User: The target is a PIN domain-containing protein from Candidatus Lokiarchaeota.

Target sequence: MIKIDASSFIYSIKMDWIKVLKELYEDLIITSSVHQEVILNGKFKGKPDAFIGEKLIKKYDIKIHDVEKNSEVEMGLGEGETDTILNAIKLKCSCLIDDKKAIRIAESFDLQVFSVPISLLDAFKHQKINDGKFEKFFQKWIIAAHPSYEDIFLIKKSKELMSE

Starting nanobody, numbered sequentially: QVQLAESGGGLVQPGGSLRLSCSASGGLFNANFFGWYRQAPGKQRELVASISVGVREVTNYADSVKGRFTISRDNVEKRVYLEMNNLKPEDTAVYYCNAIRPFNEYWGQGTQVTVSS

Predicted starting complex, target first:
Amino acid sequence: MIKIDASSFIYSIKMDWIKVLKELYEDLIITSSVHQEVILNGKFKGKPDAFIGEKLIKKYDIKIHDVEKNSEVEMGLGEGETDTILNAIKLKCSCLIDDKKAIRIAESFDLQVFSVPISLLDAFKHQKINDGKFEKFFQKWIIAAHPSYEDIFLIKKSKELMSE
Amino acid sequence: QVQLAESGGGLVQPGGSLRLSCSASGGLFNANFFGWYRQAPGKQRELVASISVGVREVTNYADSVKGRFTISRDNVEKRVYLEMNNLKPEDTAVYYCNAIRPFNEYWGQGTQVTVSS
């Protein structure tokens, strides 16, 4: 079971990564705030990712969870990120988050946090993808997310740890 | 505060054993990967052992330590261990605990292991 944040969901749609996430984590969940942002608002703006994402939600049975709006918890994050973290705390499940500020906050609550590139490493380590597929999806991530050189280097270094 | 802290280093005779411990605070125990590295004087830091924390744990070892060293995680104590057996003089180094989160890498301060007759 994994809760997927808005940017991680968008990147996974762009990369054609949702199938592998389903194979790794089985239960994929987004909050109603993430669904509103990525699907409903995205369709209104004509974004291709929104139409593709809507089909993928149905195809892979991605669950949409309503989260009670609660102003008592202030994290300095967007509503979708806050709702994702709060829902994961309640369910004691992992998060897929790519926003660095949101990652730090989720980790302060003792949550298991993945980013999209970390999920690539997890898929490789668990033999869901081979070395060639890892490289293919890694390049797709670079195109989708435009990561820093340091972020790219960290993932490459981490993969070498797994190959030793 | 987010920290790694190593302990358990010391002086040991060849053939002896040590157990290194790495405490992970501030949620670091949920890091995706842990590693033990070592650095001998005048040499580059090298990977000794690693453990991935995902759907299931997977361990890897440098060839020079396979069969002698064991990496493990203890969920109760929130510690990562390196069990070192049949120690040799060439195992003498500073040993560092490492953790990798989605976009950050963390290191401990290091603990000295000296294998000497």

Expert: All structures and binding effects discussed here are computed predictions, not measurements.

User: What do binder changes F33H and G54Y do?

Expert: F33 in CDR1 rests against target I118, L121 and M162, while G54 in CDR2 grazes target F114 and D122. Together they bring a large predicted loss, with no reliable binding pose. Histidine may suit the hydrophobic patch poorly, or tyrosine may be too bulky.

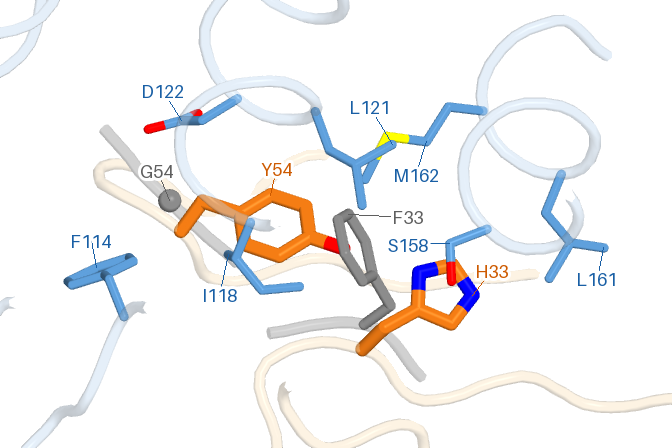
G54Y and F33H near target F114, I118, L121, D122 and M162, with old side chains gray, new ones orange and target residues blue. Only one of the repeated predictions is pictured each time, with dashes for its possible hydrogen bonds; a bond that most other predictions lack is treated as absent in the text.

User: What about R56D?

Expert: This CDR2 residue hydrogen-bonds through its backbone to target H126. Predicted binding is stronger, and this design becomes the parent. The backbone bond persists, and binder S50 and S52 gain hydrogen bonds to target L161 and K125, though binder K78 loses its salt bridge to target D110. A negative charge may sit better near K125 than a positive one.

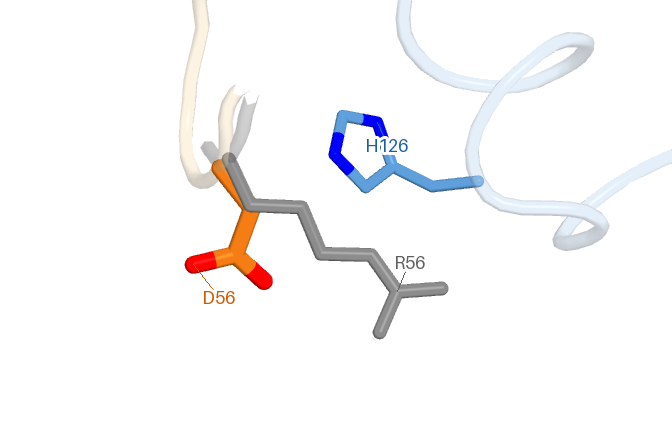
R56D beside target H126.

User: And G54F with I100T?

Expert: G54 lies loosely by target F114, D122 and K125, and I100 in CDR3 contacts target L154. The design underperforms badly in silico and finds no convincing pose. A ring at 54 may crowd the interface, or threonine may sacrifice hydrophobic contact.

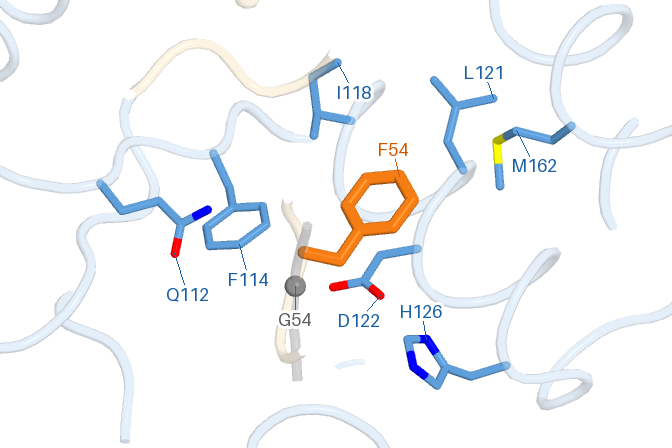
G54F among target F114, I118, D122 and H126.

User: How does N104R fare?

Expert: Binder N104 in CDR3 only brushes target R104 and L154. Predicted affinity rises sharply, making this the parent. The new arginine forms a salt bridge with target E107, which probably outweighs the repulsion from lying against the target's own R104. Binder S50 and N60 also hydrogen-bond to target K125 now.

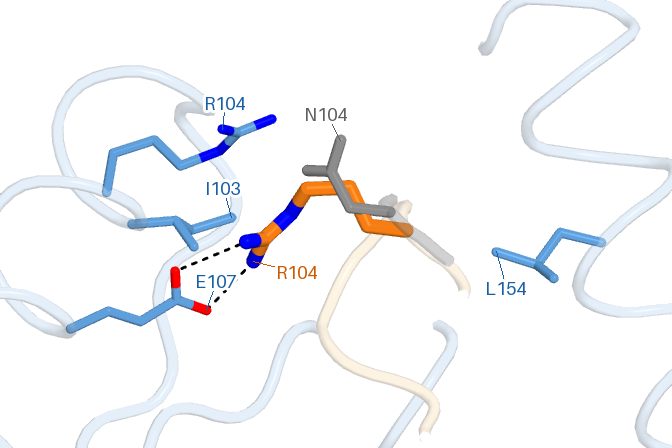
Binder N104R with target I103, R104, E107 and L154.

User: What happens with S50W and P102L?

Expert: S50 in CDR2 makes that bond to K125, and P102 in CDR3 nestles among target I103, V113, F114, S115 and I118. The pair is predicted to destabilize the complex severely, leaving its arrangement uncertain. Tryptophan removes the serine hydroxyl and leucine removes proline's rigidity, so either could be responsible.

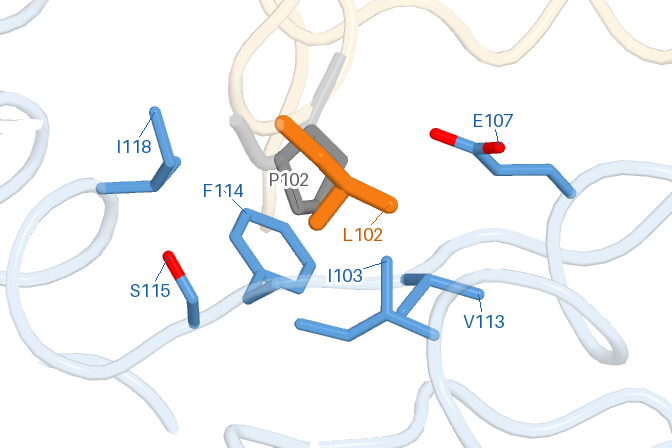
P102L near target I103, V113, F114, S115 and I118.

User: What does S52N do?

Expert: S52 in CDR2 leans on target K125. Predicted binding is weaker. Asparagine adds a hydrogen bond to target D122, but binder F33 loses contact with target I118, L121 and K125. The larger side chain may buy its polar bond at the expense of neighbouring packing.

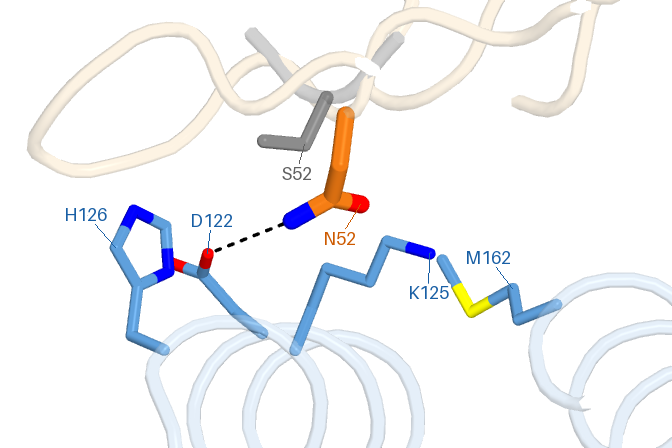
S52N with target D122, K125, H126 and M162.

User: And D56N with V58Y?

Expert: D56 holds the backbone bond to target H126, and V58, also in CDR2, touches target K125 and H126. The result is a predicted loss. N56 drops its bond, Y58 keeps only K125, and the hydrogen bonds from binder S50 and N60 to that lysine disappear. Lost charge or added bulk could unsettle this polar cluster.

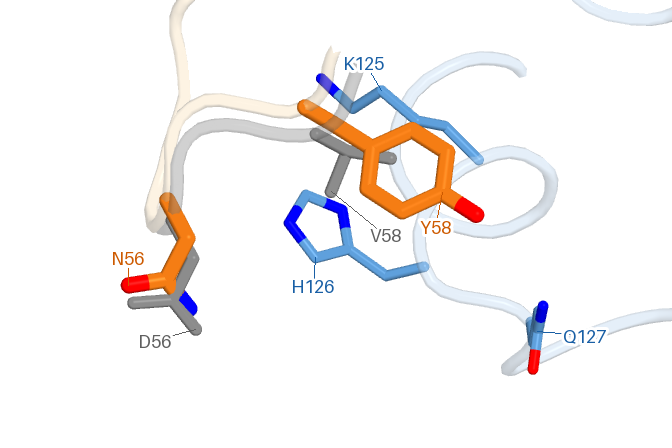
V58Y and D56N beside target K125, H126 and Q127.

User: What about F103I and E105I?

Expert: Both are in CDR3. F103 spreads across target D98, K100, I103, S115, P117 and D151, while E105 touches target L154 and forms a salt bridge with K157. This design outperforms the parent in silico and replaces it. Binder I103 meets target K100, I103 and R104, and binder I105 lies along target L154, K157 and L161. Hydrophobic packing may repay the lost salt bridge, though neither change is tested alone.

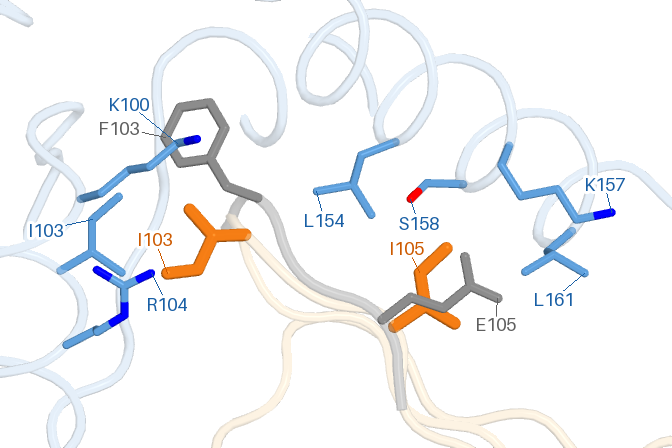
Binder F103I and E105I with target K100, I103, R104, L154, K157 and L161.

User: How do V55K and P102Y fare?

Expert: V55 in CDR2 contacts target L24, Y25 and H126, and P102 remains among target I103, V113, F114 and I118. Predicted affinity falls steeply, and no trustworthy pose emerges. As with leucine, a larger residue may not fit the proline's niche, but a charge at 55 could also be costly.

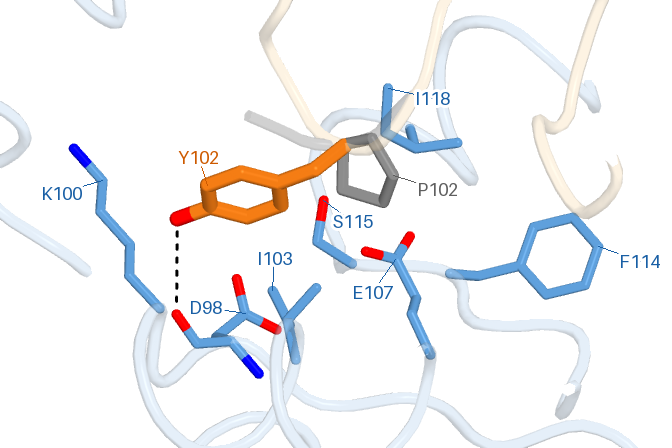
P102Y near target I103, E107, F114, S115 and I118.

User: What about F33V with G54S?

Expert: In this parent F33 touches only target M162, and G54 skims target Q112, F114 and D122. The design underperforms in silico. V33 still reaches M162 and S54 gains a hydrogen bond to target H126, but binder V55 and I100 lose target L24 and L161, respectively. Valine may fill the ring's space poorly, though the two effects are entangled.

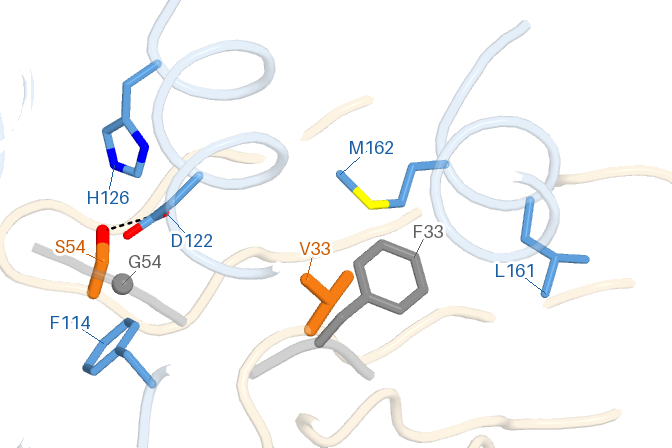
G54S and F33V with target F114, D122, H126, L161 and M162.

User: And V58Y with I103P?

Expert: V58 rests on target H126, and binder I103 on target K100, I103 and R104. Predicted binding is much weaker, with no dependable pose. A second proline beside P102 might distort CDR3, and tyrosine at 58 again appears in a losing pair.

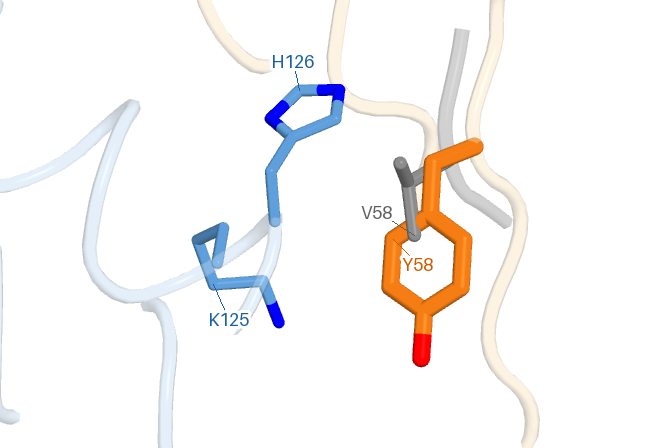
V58Y laid onto the parent's pose, beside target K125 and H126.

User: What do G27I and I100H do?

Expert: G27 in CDR1 hardly reaches target D110, while I100 sits against target S158, L161 and M162. They bring a large predicted loss. I27 touches target E107 and H100 hydrogen-bonds to S158, but H100 loses M162 and binder I105 loses L161. Like threonine, histidine may be too polar here, although replacing glycine could also strain CDR1.

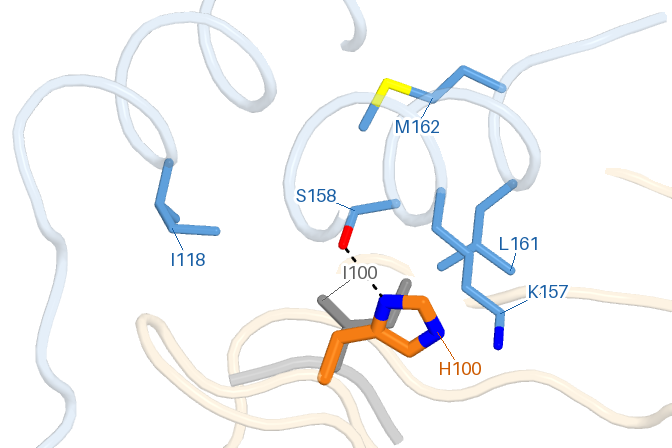
I100H near target I118, K157, S158, L161 and M162.

User: What about F33L alone?

Expert: F33 contacts target M162. Predicted affinity falls. Leucine keeps that contact, but binder I100 loses target L161 and M162, and binder V55 loses target L24. The resemblance to the valine design suggests that an aromatic ring supports the surrounding packing better than an aliphatic chain.

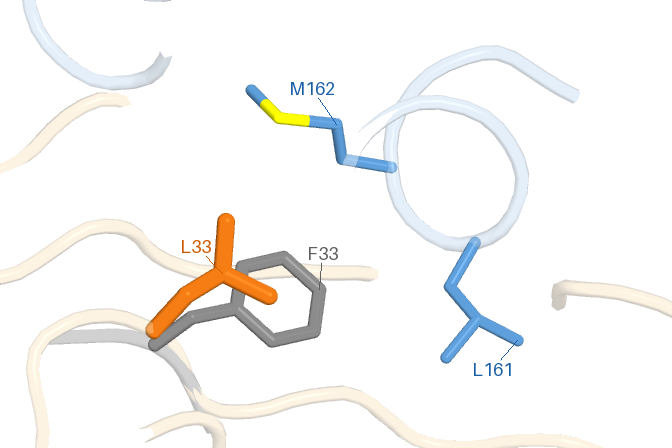
F33L beside target L161 and M162.

User: How about N30D and S52A?

Expert: N30 in CDR1 hydrogen-bonds to target D110, including its backbone, and touches L111, while S52 lies against target K125. The pair is predicted to destabilize the complex greatly. D30 has no lasting contact, and A52 ends up faintly touching target I105 and S108, suggesting a displaced binder. Aspartate cannot donate asparagine's hydrogen bonds and would repel D110, a plausible cause.

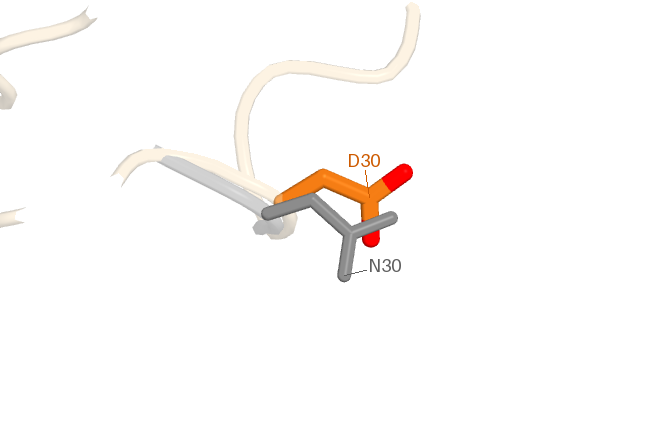
N30D with the old binder laid onto the new pose, where no target residue is close enough to draw.

User: And F33Y?

Expert: The phenylalanine again starts against target M162. Predicted binding is essentially unchanged, so the parent stays. Tyrosine keeps the same contact, which fits a preference for a six-membered aromatic ring, with little gained from the hydroxyl.

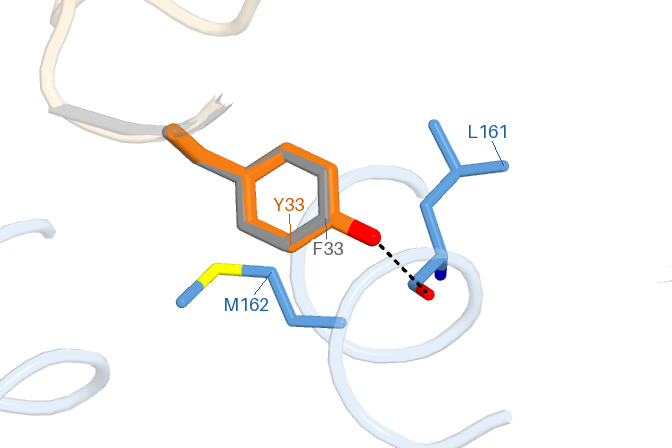
F33Y beside target L161 and M162.

User: What about S52A together with G54S?

Expert: S52 touches target K125, and G54 sits just within reach of target Q112, F114 and D122. This is a predicted gain, and both changes are kept. A52 makes only light contact, while S54 meets F114 and hydrogen-bonds to target H126. Binder N32 gains target F114, and binder F33 regains target I118. Small side chains may let CDR2 settle closer. Both changes appeared earlier in losing pairs, which casts suspicion on their partners there, N30D and F33V.

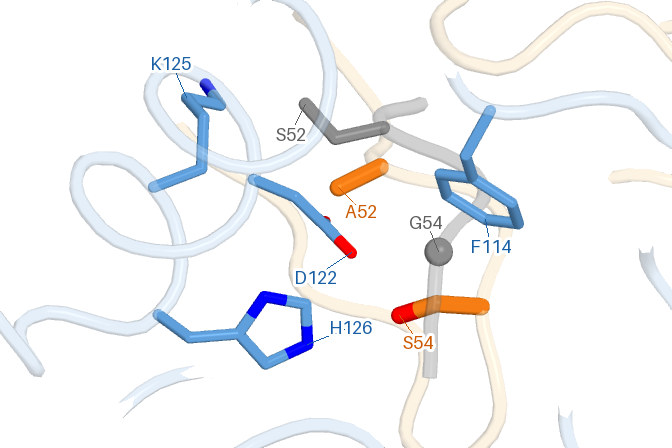
G54S and S52A with target F114, D122, K125 and H126.

User: Which design is best overall, and what does this target want?

Expert: The best is that last design, carrying S52A, G54S, R56D, F103I, N104R and E105I. Its interface is confidently modelled, and its predicted binding is much stronger than the starting nanobody's.

Final sequence: QVQLAESGGGLVQPGGSLRLSCSASGGLFNANFFGWYRQAPGKQRELVASIAVSVDEVTNYADSVKGRFTISRDNVEKRVYLEMNNLKPEDTAVYYCNAIRPIRIYWGQGTQVTVSS

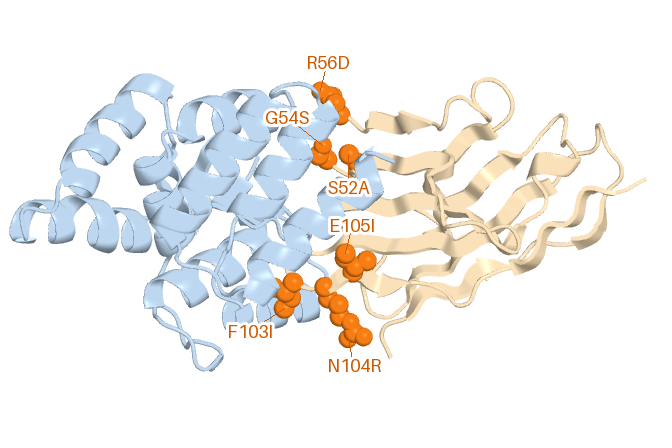
The whole final complex, with the target pale blue, the binder pale orange and side chains that differ from the start as orange spheres.

The predictions favor hydrophobic cover for the target's helical surface. Binder F33, or tyrosine there, suits the patch around target I118, L121 and M162. Binder P102 fits among target I103, V113, F114 and I118, and isoleucines at binder 100, 103 and 105 extend the contact toward target S158, K100 and L161, respectively.

Around this core, they favor matched polar groups. Binder N30 and N32 bond to the backbone of the target loop at D110 and V113. Binder R101 pairs with target E107, and arginine at 104 brings a large predicted gain, although its salt bridge is not evident in the final model. Near target K125 and H126, the preferred binder residues are S50, S54, D56 and N60, with a small residue at 52.

Changes tested alone argue against leucine at binder 33 and asparagine at 52. More tentatively, since the evidence comes from pairs, the predictions disfavor large rings at 50, 54 and 58, polar residues at 100, replacing P102, and a negative charge facing target D110.